The target is a DUF4810 domain-containing protein from Aliiglaciecola litoralis.

Target sequence: MYYWGNYSSTLYHYKKNLTDEKLAEHKKSLLEIITKSNELELNTPPGVYAELGYIYYNAGDFIKAEEYISLEAKTYPESQYFMNQILLKINENK

Starting nanobody: QVQLVETGGGLVQPGGSLRLSCTASGFTSDPPYVTWYRQAPGKQRELVAVIFLFNDSTNYTDSVRGRFTISRDNTKNMVYLQMNSLKPEDTAVYYCNVGSSNSWGQGTQVTVSS

Structure prediction before any mutation:
């Protein structure tokens, strides 16, 4: 069971316009999902950490990008192969 | 919870092609990424390919890289796996999922045989 909050709505609006404002709204939605999942004693849904990793990577915050990609791999071990490929890319740009 | 439904499997000759489809069923949610897995009889389920819906980034396991292409149709909310140059070793039931080990669909059978 996962808490998805406003994920679908903010993703839709970002993908439709691709603006900094819509990206900030989507990022806020992802962070709220993490907070609410912790409060509900649920795992953060699969992919939420990975998306935050990509958002921070594109913003040049490689420390936070690595942190979130590692959390995805830890939370969802079946994703580890693909998350490790992303980590290699992040480390190449440090 | 999201249920993903796989279609498009079938019987093909070696060197042939198939296109698998993955769609949401029931409660529709856009999962952050979609992964294709496959499971041959008597073997563990293995990773094949992933697409991240946020930025359309993709990745593949080494055994299918260059032969398989994962893609998304944003207008139809569908994820595809285009499988070219199929080999008998690709014979398996193919599943799409979002990394949850507890929420597997029926899968779609792919058989590569002469």
């Amino acid at each position: 069971m996962y808490y998805w909050g406003n994920y679908s709505s903010t993703l839709y609006h970002y993908k439709k316009n691709l603006t900094d404002e819509k990206l900030a709204e989507h990022k806020k939605s992802l962070l709220e999902i993490i907070t609410k999942s912790n409060e509900l004693e649920l795992n953060t849904p699969p992919g939420v950490y990975a998306e935050l990793g990509y958002i921070y990577y594109n913003a040049g915050d490689f420390i936070k990008a690595e942190e979130y990609i590692s959390l995805e791999a830890k939370t969802y071990p079946e994703s580890q192969y693909f998350m490790n490929q992303i980590l290699l890319k992040i480390n190449e740009n440090k | 919870q999201v249920q993903l439904v796989e279609t498009g499997g079938g019987l093909v000759q070696p060197g042939g092609s198939l296109r698998l489809s993955c769609t949401a069923s029931g409660f529709t949610s856009d999962p952050p990424y979609v992964t294709w897995y496959r499971q041959a009889p008597g073997k563990q389920r293995e990773l094949v390919a992933v697409i991240f819906l946020f930025n359309d980034s993709t990745n593949y396991t080494d055994s299918v890289r260059g032969r398989f292409t994962i893609s998304r149709d944003n207008t139809k909310n569908m994820v595809y796996l285009q499988m070219n140059s199929l080999k008998p070793e690709d014979t398996a039931v193919y599943y799409c999922n979002v990394g949850s080990s507890n929420s597997w669909g029926q899968g779609t059978q792919v058989t590569v045989s002469s």

Every structure and every effect on binding described here was predicted by computer, not measured at the bench.

We began with L53->I in the nanobody's CDR2, numbering sequentially along each chain. The leucine's backbone hydrogen-bonded to target K15. The variant was predicted to be a far better binder than the starting design, and became the incumbent. Isoleucine kept the same bond, so the contacts did not explain the gain.

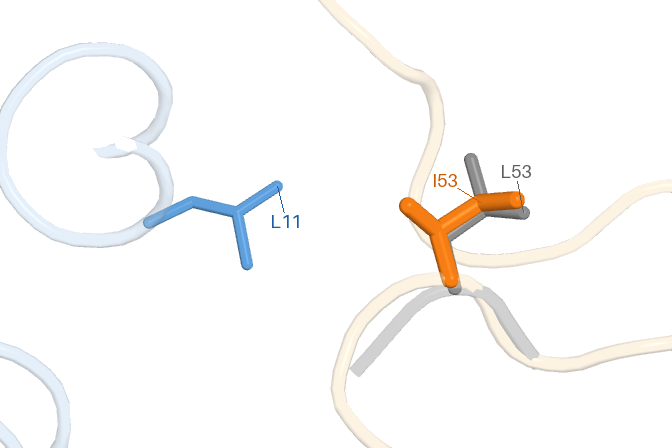
L53->I beside target L11, with the old side chain gray, the new one orange and target residues blue. In every panel, a dashed line is a polar contact in that particular model; the text goes by what most predictions agree on, which may be fewer bonds.

Next door came F54->L. The phenylalanine lay against target Y14, L23, H26, E51 and I55, with its backbone bonded to K15. Predicted affinity turned out higher, and the mutation was carried forward. Leucine gave up L23 and H26 but kept the rest, while binder N55 reached target Y54. Perhaps a smaller hydrophobic side chain sat more comfortably between these helices.

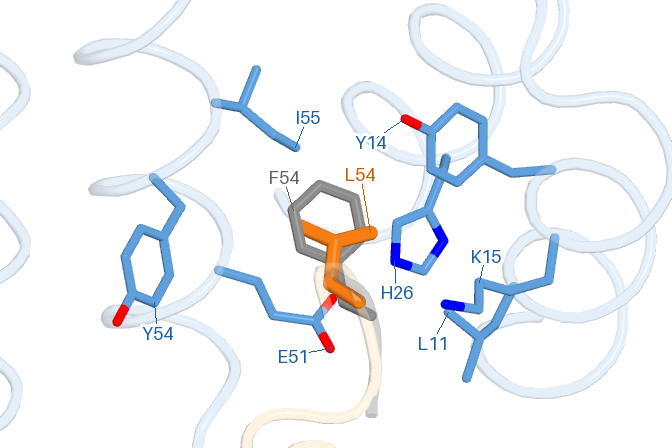
F54->L among target Y14, K15, H26, E51 and I55.

The next round combined S29->D and P32->Y in CDR1 with S100->D in CDR3. S29 had hydrogen-bonded to target S8, P32 had nestled against W4, Y7, G47 and E51, and S100 had touched Y76 and bonded to E78. The variant lost a great deal of predicted affinity, and no reliable complex emerged. A bulky ring at 32 or an acid facing E78 could have been responsible.

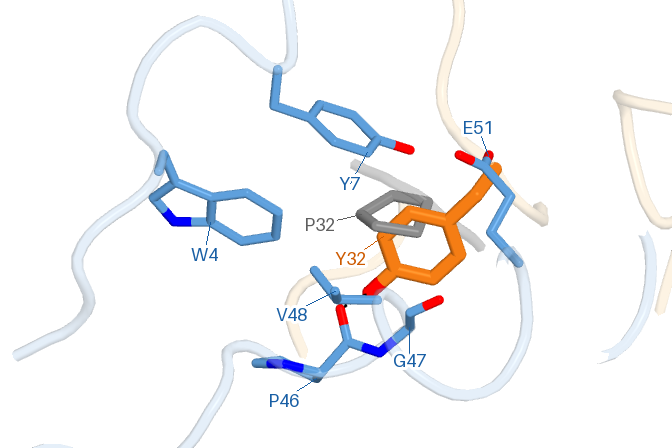
P32->Y with target W4, Y7, G47 and E51.

Then came N55->V in CDR2, where asparagine rested on target Y54. The computed verdict was roughly neutral for binding, so the incumbent stayed. Valine rested on the same ring, and binder L54 picked up target H26. That contact apparently did not need the amide.

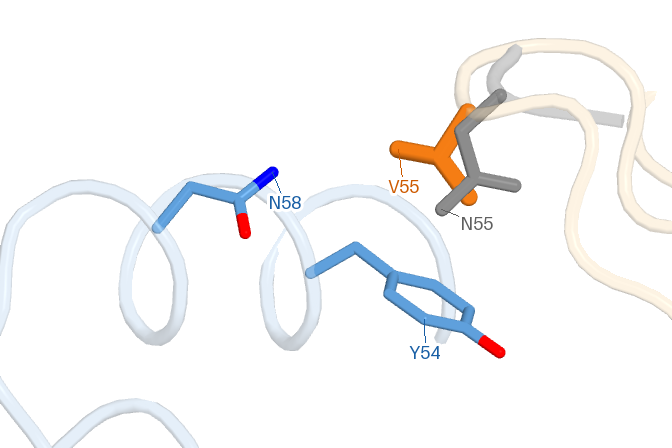
N55->V near target Y54 and N58.

P32->R replaced the proline lying against target W4, Y7, G47 and E51. The variant was modelled as a far worse binder than the incumbent, with no dependable placement. Arginine might have paired with E51, but was probably too long and flexible to substitute for a compact ring.

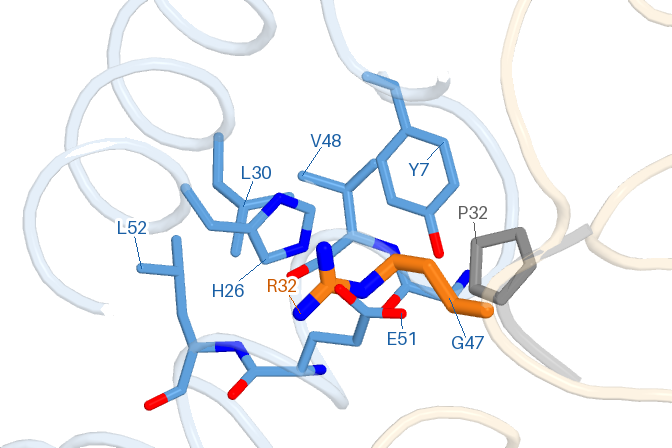
P32->R laid onto the earlier pose, near target Y7, G47 and E51.

S29->T, L54->M and N59->F came together. S29 had bonded to target S8, L54 had packed against Y14, E51 and I55, and CDR2's N59 had touched F82 and Q85. Predicted affinity fell sharply. The binder shifted, and although threonine kept the S8 bond, methionine lost the backbone bond to K15 and phenylalanine traded F82 for K89. Binder D56 also lost its salt bridge to K15, so loosening around that lysine may have mattered.

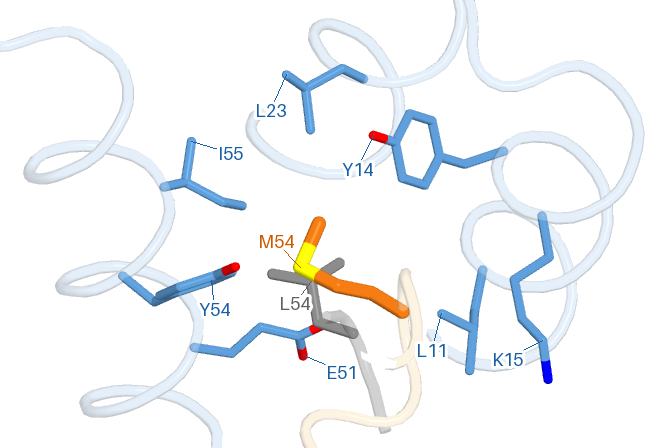
L54->M among target Y14, K15, E51, Y54 and I55.

Another round joined S29->V, P31->Q and N102->S. S29 had bonded to target S8, P31 had only grazed Y7, and N102 in CDR3 had no lasting contact. The variant gained predicted affinity and became the incumbent, with all three mutations retained. Glutamine settled against target W4, while neither V29 nor S102 engaged steadily. Binder D30 now met S8 and framework D62 bonded to Y81, though hydrogen bonds to E72 and E78 were lost. The new contacts may have outweighed the losses, but no single mutation could be credited.

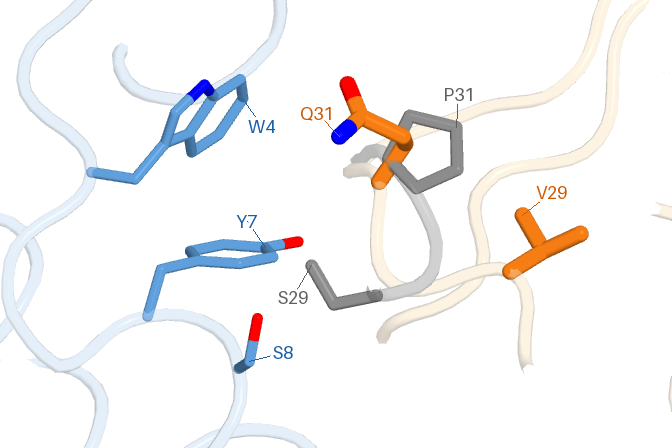
P31->Q and S29->V near target W4, Y7 and S8.

G99->I added a side chain in CDR3, where glycine had just brushed target Y2 and P46. The prediction was destabilizing for binding. Isoleucine reached P46 and E78, and the bonds to E72 and E78 returned, but binder Y33 lost P46 and S100 lost both Y2 and P46. The added bulk seemed to displace useful neighbours.

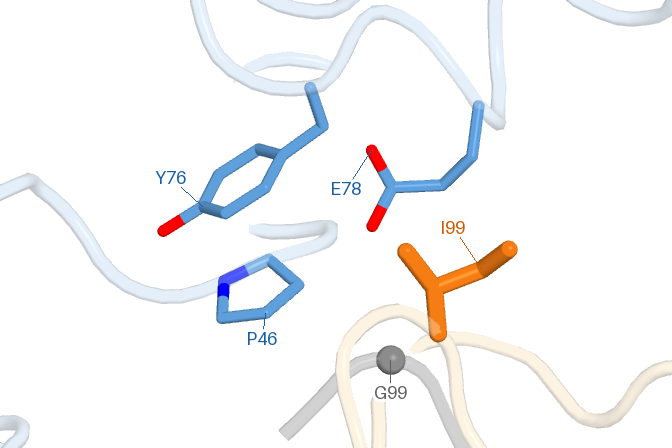
G99->I beside target P46, Y76 and E78.

We then had T35->V, I53->Y and L54->R. CDR1's T35 had barely reached target F82, I53 and L54 had backbone bonds to K15, and L54 had packed on Y14, E51 and I55. This was predicted to be a much worse binder than the incumbent, and it found no convincing pose. Burying a charge at 54 was one plausible cause, though the mutations were not separated.

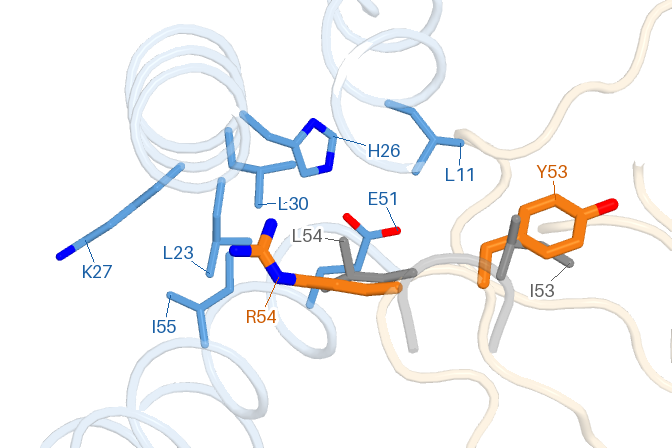
L54->R and I53->Y laid onto the earlier pose, near target L11, H26, E51 and I55.

P32->V put a small, branched residue where proline met target W4, Y7, G47 and E51. Computed affinity dropped steeply, and the complex could not be placed with confidence. Similar size and hydrophobicity were not enough, suggesting that proline's hold on the loop backbone mattered too.

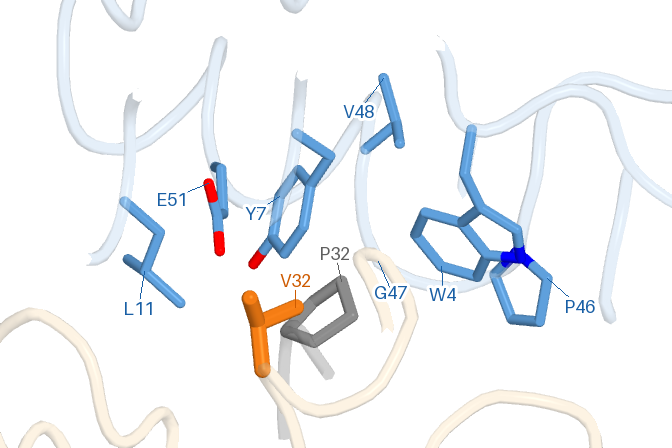
P32->V laid onto the earlier pose, among target W4, Y7, G47 and E51.

Q31->S, L54->S and N55->V followed. Q31 had leaned on target W4, L54 on Y14, E51 and I55, and N55 on Y54. The variant lost much of its predicted affinity. S31 only skimmed Y7, and S54 hydrogen-bonded to E51 but abandoned Y14 and I55, while V55 kept its contact. Since N55->V alone had been about neutral earlier, the packing lost by the serines was the likelier cause.

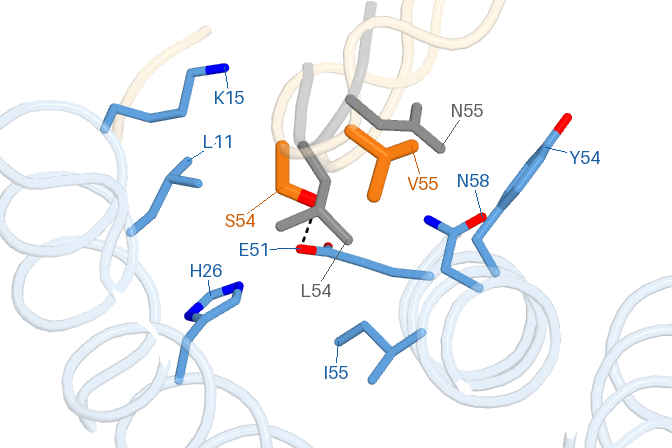
L54->S and N55->V near target K15, E51, Y54 and I55.

Next were D30->T, N55->D and N59->R. CDR1's D30 had touched target S8, N55 had touched Y54, and N59 had touched F82 and Q85. The modelled effect was strongly destabilizing. The binder moved, bringing T30 to target L11, Y14 and E51, and D55 to K89. R59 bonded to Q85 but sat near the similarly charged K89. That repulsion may have hurt, as may binder Q31 leaving W4 and binder F52 and S57 leaving Y54.

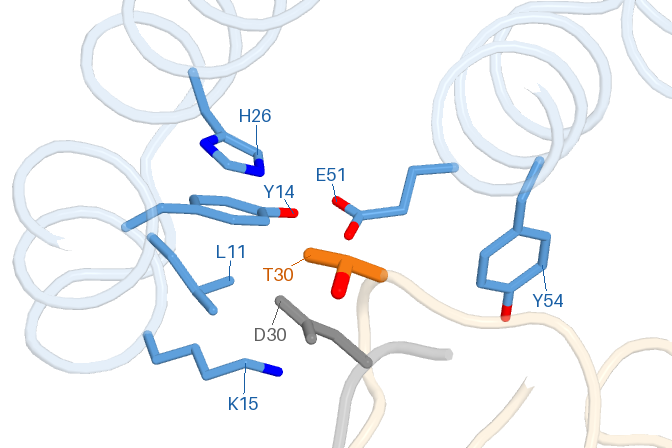
D30->T with the old binder laid onto the new pose, near target L11, Y14 and E51.

L54->Y, N55->F and G99->V were tried together. L54 had sat against target Y14, E51 and I55, N55 against target Y54, and G99 at the edge of Y2 and P46. The variant was expected to bind far worse than the incumbent, and gave no trustworthy pose. Crowding was plausible, since larger residues at 54 and 99 had each fared worse before.

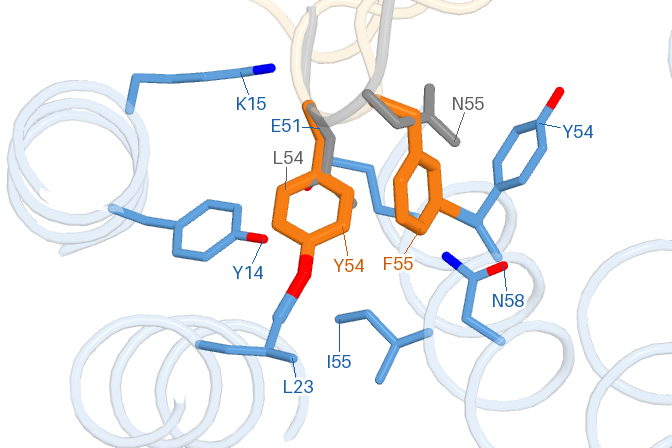
Binder L54->Y and N55->F near target Y14, K15, Y54 and I55.

D30->L changed only the aspartate resting on target S8. Predicted affinity came out far lower. Leucine made just glancing contact with Y7 and S8. A short polar residue may have suited the serine's surroundings better, although so small a contact change hardly explained so large a loss.

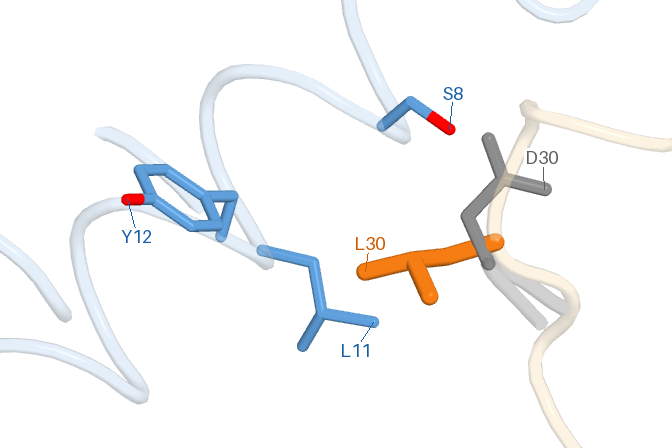
D30->L near target S8, L11 and Y12.

F52->H altered the CDR2 ring that packed against target A50, Y54, M83 and I86. The variant suffered a large loss of predicted affinity. It docked differently, with histidine hydrogen-bonding to target Y7 and E51 and touching G47. The original hydrophobic patch presumably had little to offer a polar ring.

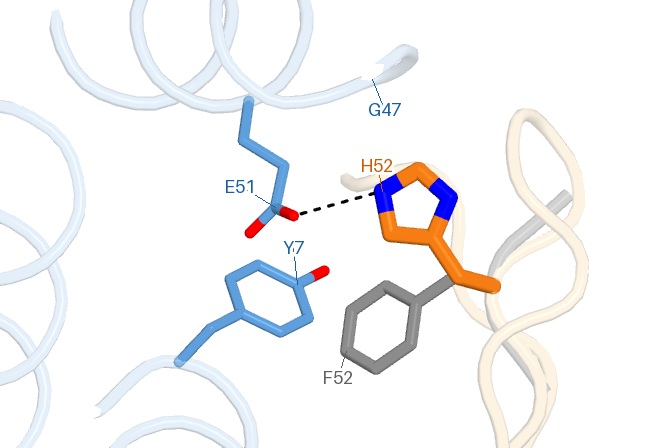
F52->H with the old binder laid onto the new pose, beside target Y7, G47 and E51.

P32->N, F52->L and S100->Y made up another round. P32 had contacted target W4, Y7, G47 and E51, F52 the patch around M83, and S100 both Y2 and P46. The computed verdict was heavily destabilizing, with no credible complex. Losing the proline might have sufficed, so this said little about the other two mutations.

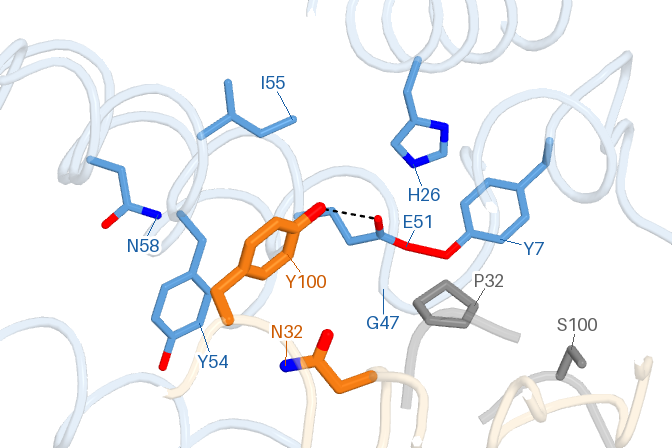
P32->N and S100->Y with target Y7, G47, E51 and Y54.

P32->Y then appeared alone, again replacing the proline against target W4, Y7, G47 and E51. It was predicted to bind far worse than the incumbent, and no pose was convincing. Tyrosine needed no accompanying mutations to do this, probably because it both added bulk and removed proline's backbone constraint.

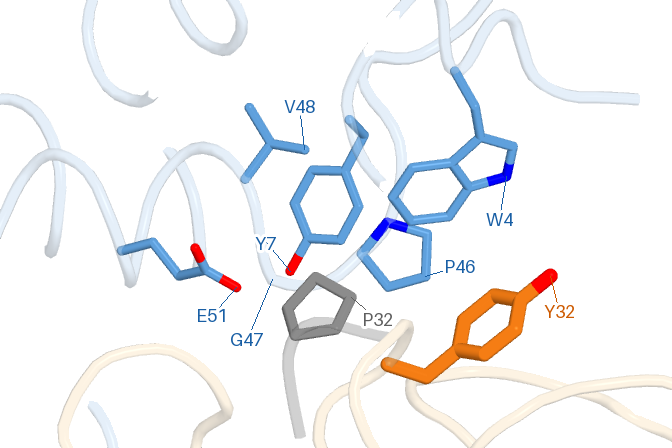
P32->Y among target W4, Y7, P46, G47 and E51.

V50->Y enlarged the CDR2 valine that touched target F82. Modelled affinity turned out much lower. The binder adopted another pose, with tyrosine against target L11, Y12 and K15 and bonded to the Y12 backbone. There was probably no room for the ring beside F82.

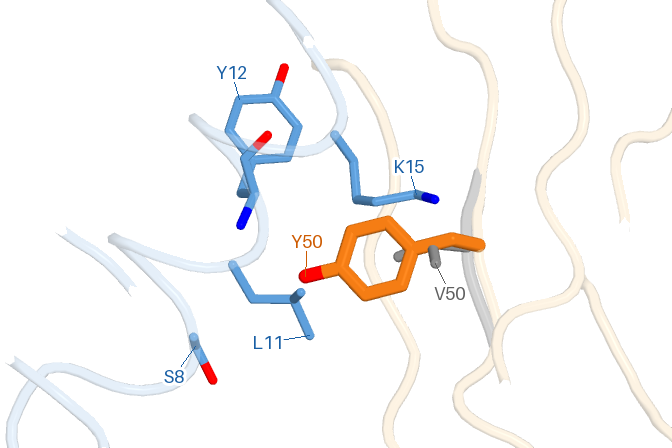
V50->Y with the old binder laid onto the new pose, near target L11, Y12 and K15.

The best design overall therefore carried S29->V, P31->Q, L53->I, F54->L and N102->S. It had a confidently modelled interface and was predicted to bind far better than the start.

Final nanobody: QVQLVETGGGLVQPGGSLRLSCTASGFTVDQPYVTWYRQAPGKQRELVAVIFILNDSTNYTDSVRGRFTISRDNTKNMVYLQMNSLKPEDTAVYYCNVGSSSSWGQGTQVTVSS

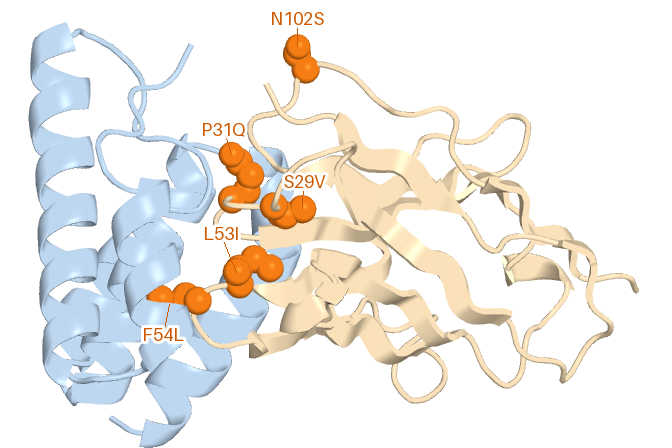
The final complex, with the target pale blue, the binder pale orange and the mutated side chains as orange spheres.

So what did this target want? In CDR1, the predictions favored proline at 32 against target W4, Y7, G47 and E51, and aspartate at 30 beside S8. Glutamine at 31 added packing on W4, though it was never tested alone.

In CDR2, they favored a small hydrophobic residue at 50 against target F82, phenylalanine at 52 on A50, Y54, M83 and I86, isoleucine at 53, and leucine at 54 against Y14 and I55. Target K15 was held by backbone bonds from binder 53 and 54 and a salt bridge from D56. Position 55 accepted asparagine or valine.

The predictions argued against replacing P32, a polar ring at 52, leucine at 30, and added bulk at 50 or 99. More tentatively, they disfavored polar or charged residues at 54 and a positive charge near target K89. Across the rounds, new contacts were seldom predicted to repay the disturbance of a snug existing fit.